# Antibody substitutions against a DUF4351 protein

The target is a DUF4351 domain-containing protein from a Polyangiaceae bacterium.

Target sequence: MNTQEIMDRFQREAELRGERRGELRGELRGELRGRRNTILHLLRRKFGELPPNIAARIQAANADMLEKLEDKLLFASSLDEVFAP

Starting antibody Fv, with each chain numbered sequentially: VH: EVQLVESGGGLVQPGGSLRLSCVASGLTVSDYAMSWVRQAPGKGLEWVSAISAILGKTYYSDSVKGRFTISRDSSMNTLYLQMDSLRVEDTAVYFCARQREYGSSGSSSSVNAFDYWGQGTLVTVSS VL: QSVVTQPPSVSAAPGQKVTISCSGGSFNIGSSSVSWYQQLPGTAPKLLIYDNNKRASGIPDRFSGSKSGTSATLDITGLQTGDEADYYCGTGDSSRKRYVFGGGTKLTVL

Co-folded model of the target and the binder:
């Protein structure tokens, strides 16, 4: 194997590693975005139009916050109750 | 028209198992929060379990947690309650119920209200 | 025994009014909306009132609900013999991730 063939192989292997990392990051972002959109949909269905600050809080929510909101969403009867501690 | 029809009740020994079914028509089961509610003979209503709309998260009363499993099958449009390790105090009529779809904008309209109920299925746990 | 309490029974003559109370705490009735259900003998429950004071479809206006603090009431006016049933209040408890029903009230129409 000559020098050029070795360099081409390293380049291809580095590209495959970068693509794999990008795919995993994309999947995690997609899962959070999907959960945020579902929670927004369900909140709008339950309470109607949301105040912009509430919509922004959902768009920025991490996985832990989304889990709490999902639980609150089912049993709560007001937006204040959803966001109560 | 919305209809909910429970089945699978019967006589079972303590420690035994049963699976209840609730077949829905006029609604898609996975689009709504659904609950099981039971009523022991001569007693009041007791909430047992719920599964959330779309997300499918499950919740249980303390009295059944770890023994009962709520689930749904979108292809059969059916809600299930798997009941394991049954006790005499689980003897009841079991109803499936749909949670109200939505409230008015800006008000505390209740999604916590059960607007459709099945006829119930009797579970008797006795030796 | 339910953490949300109702009187075990009430009675009145046809044409009269009854009031059924529903008493709870800050984490159930105090924080969440109240619903009311009618259960005629041998039948499944039927939704009467949701969101404290809103009537379900087809429910006549002689049924009304209200909530104040940690208590709620169902008023039934112009009593009819067909109103003889068990009545339950219900509410969510989001802090404990559950629903809770009152113990039920048996209405007898004399």
């Amino acid at each position: 194997m000559n020098t050029q063939e070795i360099m081409d192989r390293f380049q291809r292997e580095a590209e495959l590693r970068g693509e794999r990392r990008g795919e995993l990051r994309g999947e995690l972002r997609g899962e959070l975005r999907g959960r945020r959109n579902t929670i927004l949909h369900l909140l709008r269905r339950k309470f109607g139009e949301l105040p912009p600050n509430i919509a922004a809080r959902i768009q920025a929510a991490n996985a832990d916050m989304l889990e709490k909101l999902e639980d609150k969403l089912l049993f709560a009867s007001s937006l204040d109750e959803v966001f109560a501690p | 028209e919305v209809q909910l029809v429970e089945s699978g009740g019967g006589l079972v020994q303590p420690g035994g198992s049963l699976r209840l079914s609730c077949v829905a028509s006029g609604l898609t089961v996975s689009d709504y929060a659904m609950s099981w509610v039971r009523q022991a003979p001569g007693k009041g209503l007791e909430w047992v379990s719920a599964i959330s709309a779309i997300l499918g998260k499950t919740y249980y009363s303390d009295s059944v947690k770890g023994r009962f499993t709520i689930s749904r099958d979108s292809s059969m449009n059916t809600l299930y309650l798997q009941m394991d390790s049954l006790r005499v105090e689980d003897t009841a009529v079991y109803f499936c119920a749909r949670q109200r779809e939505y409230g008015s904008s800006g008000s505390s309209s209740s999604v916590n209200a059960f607007d459709y109920w099945g006829q119930g299925t009797l579970v008797t746990v006795s030796s | 025994q339910s953490v949300v309490t109702q009187p075990p029974s009430v009675s009145a003559a046809p044409g009269q009014k009854v009031t059924i109370s529903c008493s709870g705490g800050s984490f159930n009735i105090g924080s969440s909306s109240v619903s009311w259900y009618q259960q005629l003998p041998g039948t499944a429950p039927k939704l009467l009132i949701y969101d404290n004071n809103k009537r379900a479809s087809g429910i006549p206006d002689r049924f009304s609900g209200s909530k104040s603090g940690t208590s709620a009431t169902l008023d039934i006016t112009g009593l009819q013999t067909g109103d003889e049933a068990d009545y339950y209040c219900g509410t969510g408890d989001s802090s404990r991730k559950r629903y809770v029903f009152g113990g039920g009230t048996k209405l007898t129409v004399l």

All structures and binding effects here are computed estimates that only experiments could confirm.

## CDR-H3 and the light-chain loops

Heavy Ser108, in CDR-H3, only grazes target Ser77 and Ser78. Could S108G give the binder a tighter hold?

No, the predicted hold stays similar, and the starting design remains the incumbent. Gly108 forms a backbone hydrogen bond with target Leu79, but the serine side chain seems dispensable.

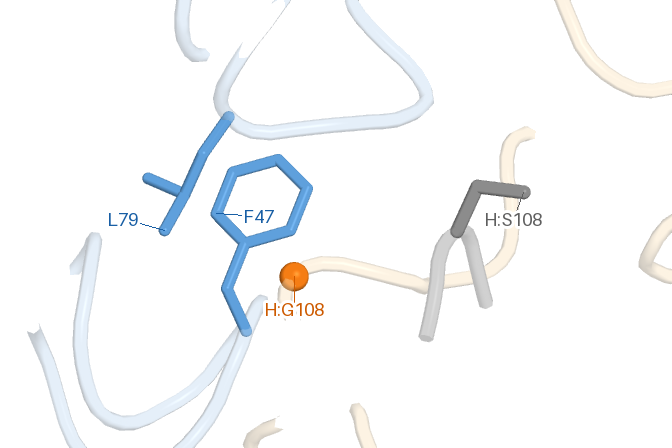
Heavy S108G near target Phe47 and Leu79, with the old binder laid onto the new pose (old side chain gray, new orange, target blue). Only one of the repeated predictions is pictured each time, with dashes for its possible hydrogen bonds; the text goes by what most predictions agree on, which may be fewer bonds.

Heavy Asn112, also in CDR-H3, rests against target Phe75 and hydrogen-bonds to its backbone. Is N112Y a predicted upgrade?

No, it is a downgrade. Tyrosine extends the packing and backbone bonding to target Ala76, but heavy Glu101 stops packing on target Arg45 and light Ser32 loses its bond to target Ser77. The ring may crowd its neighbours.

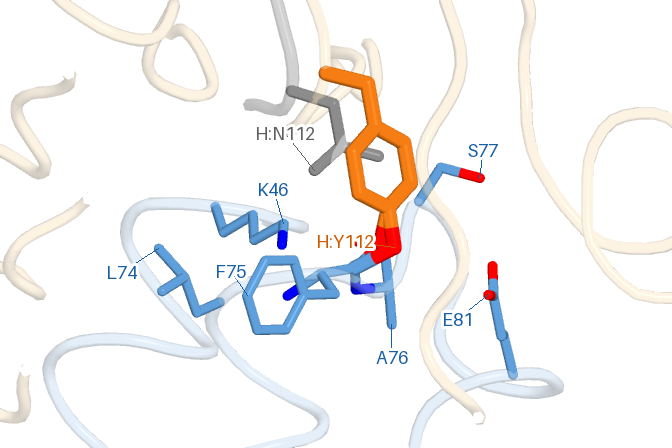
Heavy N112Y beside target Leu74, Phe75 and Ala76.

Heavy Gln99 (CDR-H3) hydrogen-bonds to the backbone of target Leu74, and light Ser33 (CDR-L1) makes a backbone hydrogen bond to target Ser77. True or false: heavy Q99Y with light S33Y would boost predicted affinity.

True, it goes up, and this mutant becomes the incumbent. Heavy Tyr99 packs against Leu74, while light Tyr33 just brushes Ser77. Covering an oily leucine may outweigh the lost hydrogen bonds, though neither substitution is tested alone.

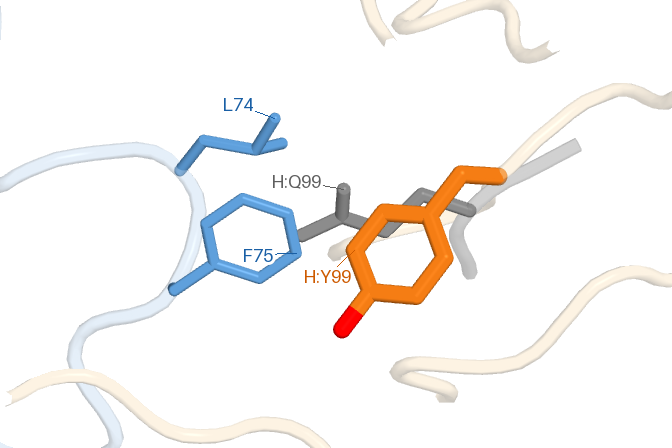
Heavy Q99Y beside target Leu74 and Phe75.

Light Gly92, in CDR-L3, has no steady target contact. Would the G92S mutant be a stronger or a weaker candidate?

Neither; it is predicted to be equivalent and is not kept. Serine packs on target Phe75 and bonds to its backbone, perhaps offset by the loss of light Ser31's bond to target Ser77.

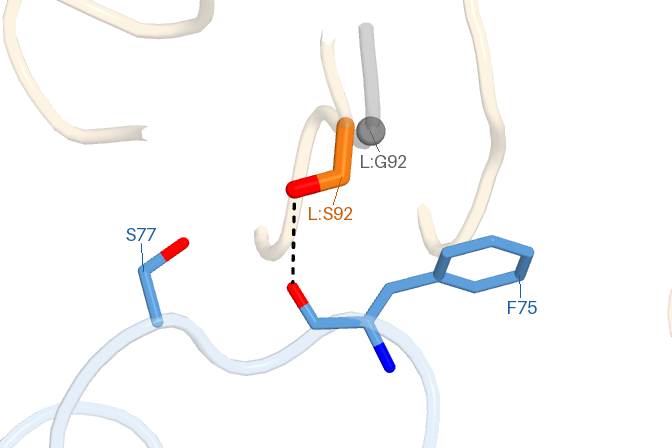
Light G92S near target Phe75 and Ser77.

Heavy Tyr102 (CDR-H3) lies against target Arg45 and hydrogen-bonds to it, while heavy Ser108 and light Gly92 lack steady contacts. Which better describes heavy Y102W and S108G with light G92S: a stronger binder than the incumbent, or a weaker one?

A stronger one, by prediction, and all three carry forward. Trp102 packs on Arg45 without the hydrogen bond, Ser92 again engages target Phe75, Gly108 skims target Phe47, and heavy Glu101 gains a salt bridge to target Lys46. A broad indole suits arginine's flat, charged end. Since the other two substitutions were neutral singly, tryptophan is a plausible contributor, but the combination may matter.

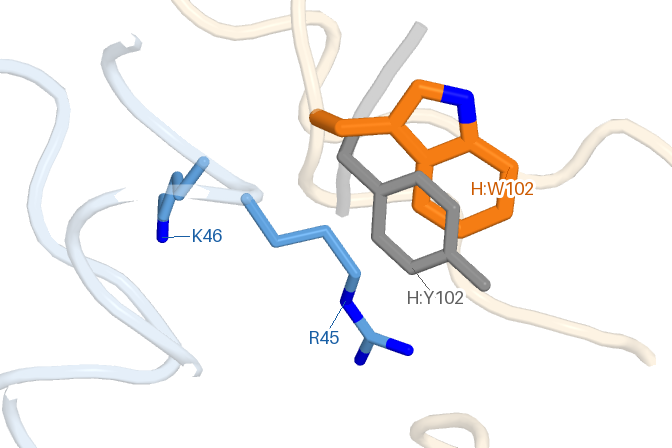
Heavy Y102W beside target Arg45 and Lys46.

## CDR-H2 and position 99 of each chain

Heavy Leu55 (CDR-H2) sits against target Thr38, Leu42 and Glu70, and heavy Tyr99 now covers target Leu74 and Phe75. Could heavy L55I with heavy Y99R tighten the hold?

No, the modelled hold is far looser, so the incumbent stays. Ile55 keeps the same partners. Arg99 reaches Leu74 and its backbone but leaves Phe75 and brings positive charge near target Lys46. Repulsion and lost packing are plausible causes.

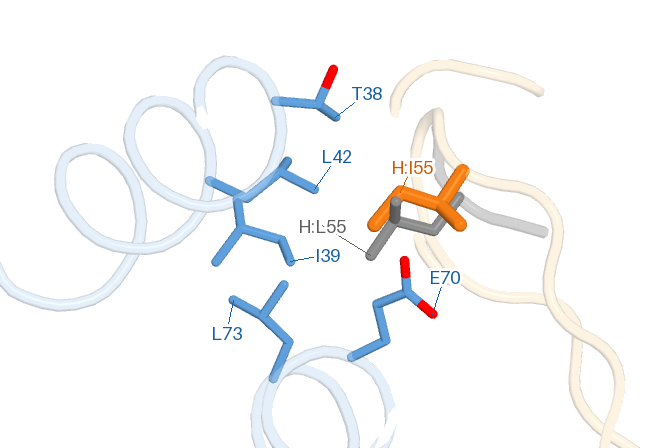
Heavy L55I among target Thr38, Leu42 and Glu70.

Heavy Tyr59 (CDR-H2) bonds to the backbone of target Glu70 and Asp71 and packs on target Leu74 and Phe75. Light Tyr99 (CDR-L3) also meets Phe75. Is heavy Y59S with light Y99I an upgrade?

No, it is a large predicted downgrade and is dropped. Both replacements touch Phe75, but Ser59 loses the other contacts. Removing two rings probably leaves this hydrophobic patch poorly enclosed.

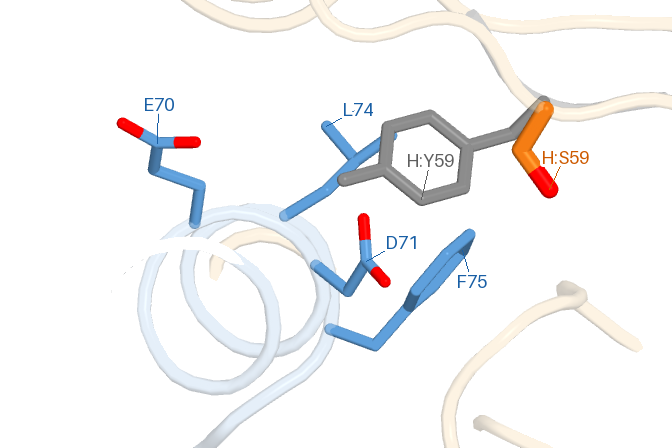
Heavy Y59S beside target Glu70, Asp71, Leu74 and Phe75.

## Heavy positions 99 to 102

Heavy Glu101 packs on target Lys46 and Leu74 and forms a salt bridge with the lysine, while heavy Trp102 lies on target Arg45. True or false: E101P with W102Y would raise predicted affinity.

False; it falls sharply. Tyr102 packs on Arg45 and Lys46, but Pro101 only brushes Arg45. Proline cannot replace the salt bridge and may distort the loop, although the smaller ring at 102 could share the blame.

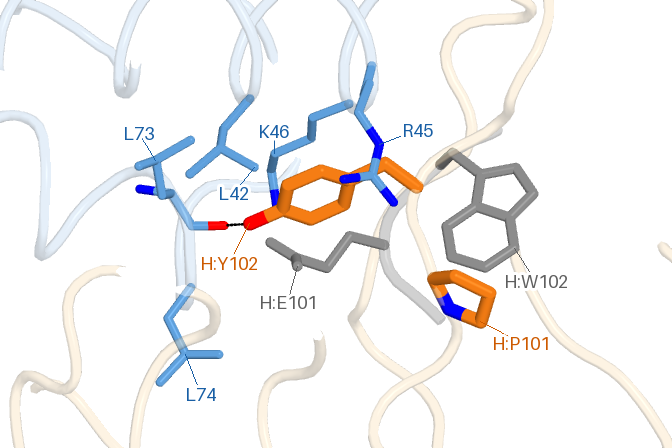
Heavy E101P and W102Y near target Arg45, Lys46 and Leu74.

Heavy Tyr99, Glu101 and Trp102 together cover target Arg45, Lys46, Leu74 and Phe75. Would heavy Y99R, E101Y and W102Y make a stronger or a weaker candidate?

Much weaker, the prediction suggests. No reliable pose emerges, so contacts cannot explain it. Removing an acid and adding a base near two positive target residues is a possible cause.

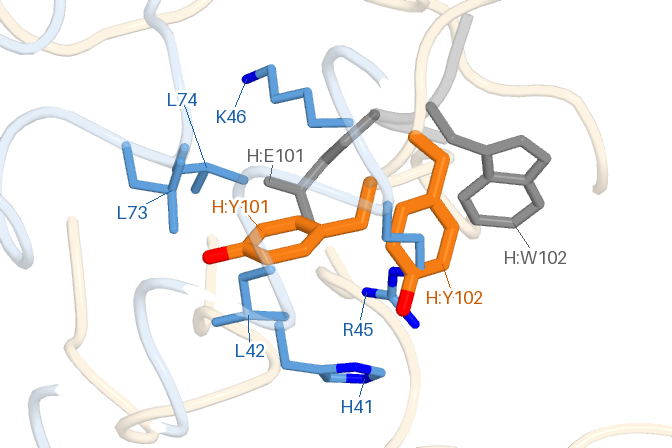
Heavy E101Y and W102Y near target Arg45 and Lys46, with the mutant laid onto the earlier design's pose.

## Around target Leu42, Leu74 and Phe75

Heavy Leu55 contacts target Thr38, Leu42 and Glu70, and both chains' Tyr99 residues meet target Phe75. Which describes heavy L55I and Y99R with light Y99L: a stronger binder or a weaker one?

A weaker one, as modelled. Ile55 and light Leu99 keep their partners, while heavy Arg99 trades packing for a bond to the backbone of target Leu74. The drop is smaller than with the two heavy substitutions alone, so light position 99 may tolerate leucine.

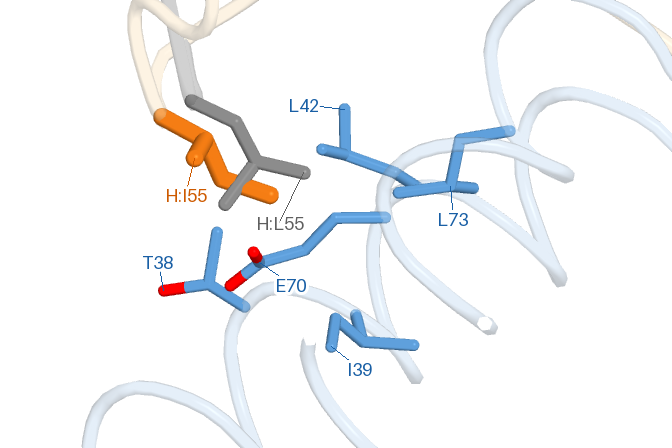
Heavy L55I near target Thr38, Leu42 and Glu70.

Light Ser32 (CDR-L1) hydrogen-bonds to target Ser77, and light Tyr99 rests on target Phe75. Could light S32F with light Y99I give a tighter hold?

No, the predicted hold is much looser. Phe32 packs on target Phe75, Ala76 and Glu81, and Ile99 stays on Phe75. However, the Ser32 bond disappears, as does heavy Lys57's salt bridge to target Glu70. The reshaped light chain may shift the whole fit.

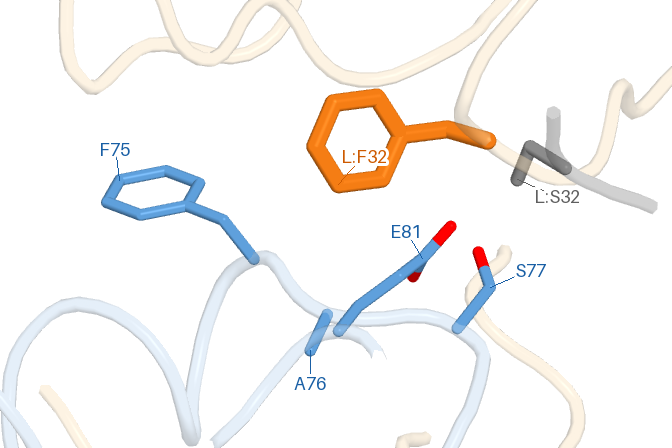
Light S32F beside target Phe75, Ala76, Ser77 and Glu81.

Heavy Tyr99 spans target Leu74 and Phe75. Is heavy Y99L an upgrade?

No, it is a predicted sideways move, and tyrosine stays. Leucine still packs on Leu74, and heavy Ser110 gains contacts with target Ser77 while light Ser92 loses Phe75. Heavy position 99 seems to need hydrophobic bulk more than a ring.

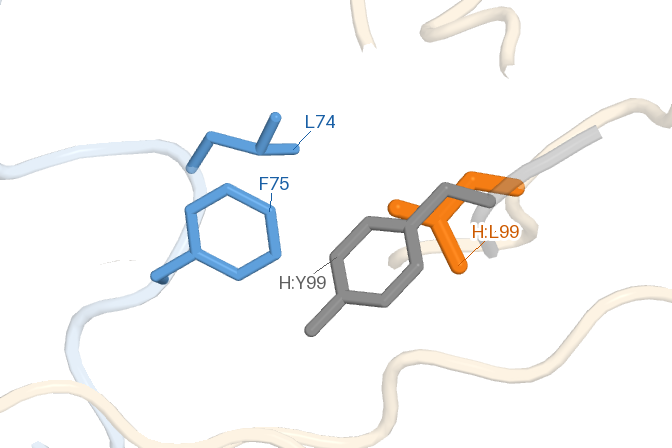
Heavy Y99L beside target Leu74 and Phe75.

Heavy Asp31 (CDR-H1) grazes target Arg45, while light Ser92 packs on target Phe75 and bonds to its backbone. True or false: heavy D31M with light S92Y would boost predicted affinity.

False; it drops steeply. Met31 finds no steady partner, and Tyr92 touches Phe75 without the hydrogen bond. Since glycine and serine are both tolerated at 92, tyrosine may be too large, though losing the acid near Arg45 could also matter.

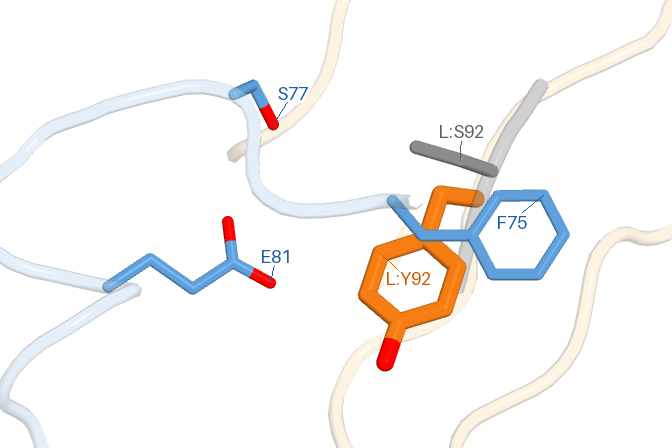
Light S92Y near target Phe75, Ser77 and Glu81.

Heavy Ile54 (CDR-H2) packs on target Leu42, and heavy Asn112 now hydrogen-bonds to target Lys46. Would I54Y with N112W make a stronger or a weaker candidate?

Far weaker, according to the prediction. Tyr54 stays on Leu42. Trp112 packs on target Lys46 and Leu74 and bonds to the latter's backbone, but heavy Tyr99 loses both Leu74 and target Phe75. As with N112Y, a ring at 112 may displace useful neighbours, though I54Y could contribute.

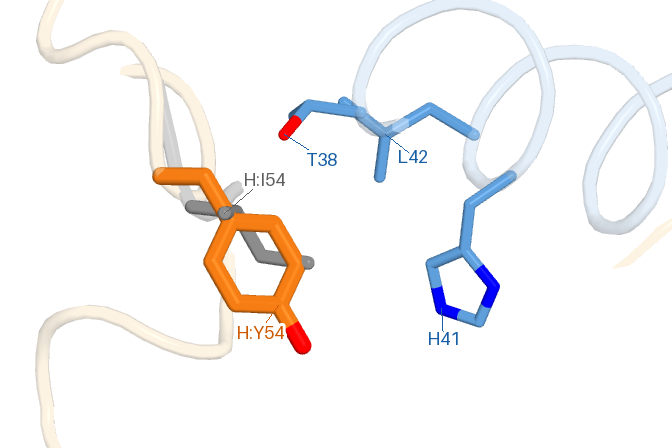
Heavy I54Y near target Thr38, His41 and Leu42.

Heavy Glu101 pairs with target Lys46, light Ser32 bonds to target Ser77, and light Ser92 to the backbone of target Phe75. Which describes heavy E101D with light S32A and S92Y: a stronger binder or a weaker one?

A much weaker one, by prediction, with no trustworthy pose to show why. Aspartate has a shorter reach, alanine lacks a hydroxyl and tyrosine adds bulk, so any of them might disturb the fit.

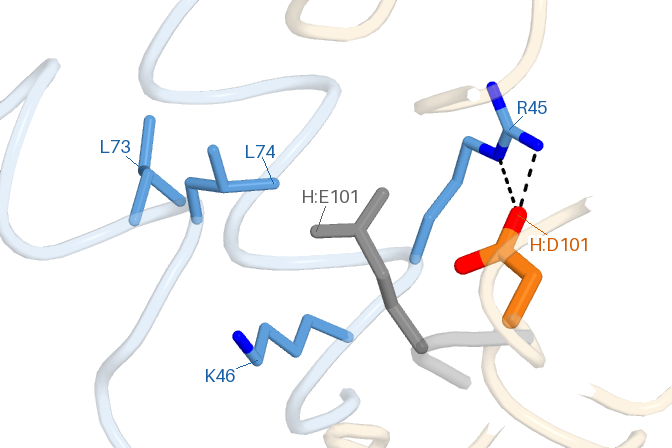
Heavy E101D near target Arg45, Lys46 and Leu74.

## CDR-L3 near target Asp71 and Lys72

In the incumbent, light Lys97 only skims target Asp71 and Phe75, and light Arg98 just brushes Phe75. Could K97Y with R98T tighten the hold?

No, the predicted hold stays similar, and the pair is not adopted. Tyr97 packs on target Lys72, while Thr98 remains at the fringe of Phe75.

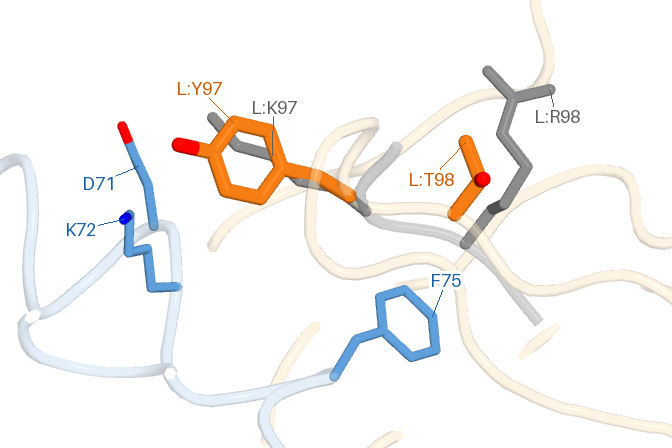
Light K97Y and R98T near target Asp71, Lys72 and Phe75.

Light Lys97 thus still makes only glancing contact with target Asp71 and Phe75. Is K97Y alone an upgrade?

Yes, it is a predicted upgrade and becomes the incumbent. Tyr97 packs on both target Asp71 and Lys72, and light Ser94 regains a hydrogen bond to target Glu81. The ring probably offers these helical residues a firmer surface than a flexible lysine does. R98T appears to have cancelled that benefit.

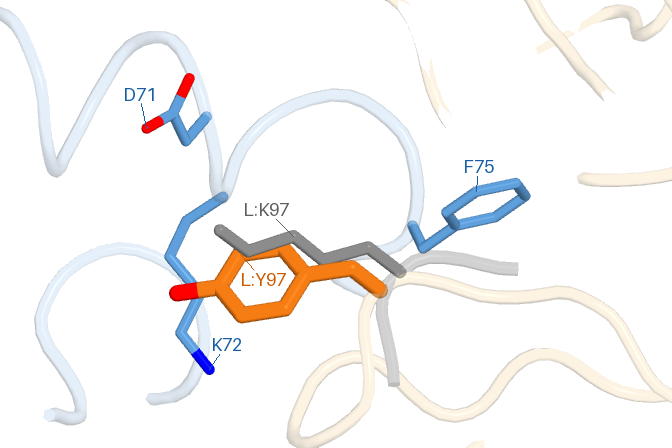
Light K97Y beside target Asp71, Lys72 and Phe75.

## What this target wants from a binder

The best design carries heavy Q99Y, Y102W and S108G with light S33Y, G92S and K97Y. It is predicted to bind far better than the starting design, with a confidently modelled interface.

Final sequence: VH: EVQLVESGGGLVQPGGSLRLSCVASGLTVSDYAMSWVRQAPGKGLEWVSAISAILGKTYYSDSVKGRFTISRDSSMNTLYLQMDSLRVEDTAVYFCARYREWGSSGSGSSVNAFDYWGQGTLVTVSS VL: QSVVTQPPSVSAAPGQKVTISCSGGSFNIGSSYVSWYQQLPGTAPKLLIYDNNKRASGIPDRFSGSKSGTSATLDITGLQTGDEADYYCGTSDSSRYRYVFGGGTKLTVL

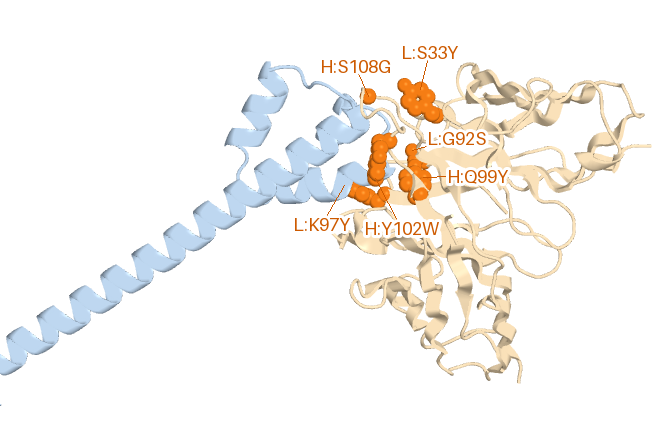
The final complex, with the target pale blue, the binder pale orange and the changed side chains as orange spheres.

The predictions favor a hydrophobic enclosure around target Leu74 and Phe75, built from heavy Trp47, Tyr59 and Tyr99 and light Tyr99. Leucine serves about as well at heavy 99.

Around that core, they favor heavy Trp102 on target Arg45, heavy Glu101 paired with target Lys46, and light Tyr97 against target Asp71 and Lys72. The best design also keeps heavy Leu55 on target Leu42 and heavy Lys57 paired with target Glu70 and Asp71. Small hydroxyl side chains suit light 32, 92 and 94, which bond to target Ser77, the Phe75 backbone and Glu81, respectively.

The predictions disfavor rings at heavy 112 and, on evidence from combined substitutions only, arginine at heavy 99, replacing heavy Glu101, shrinking heavy Tyr59, and bulk at light 32 or 92. An added contact seems worthwhile only when the surrounding fit survives.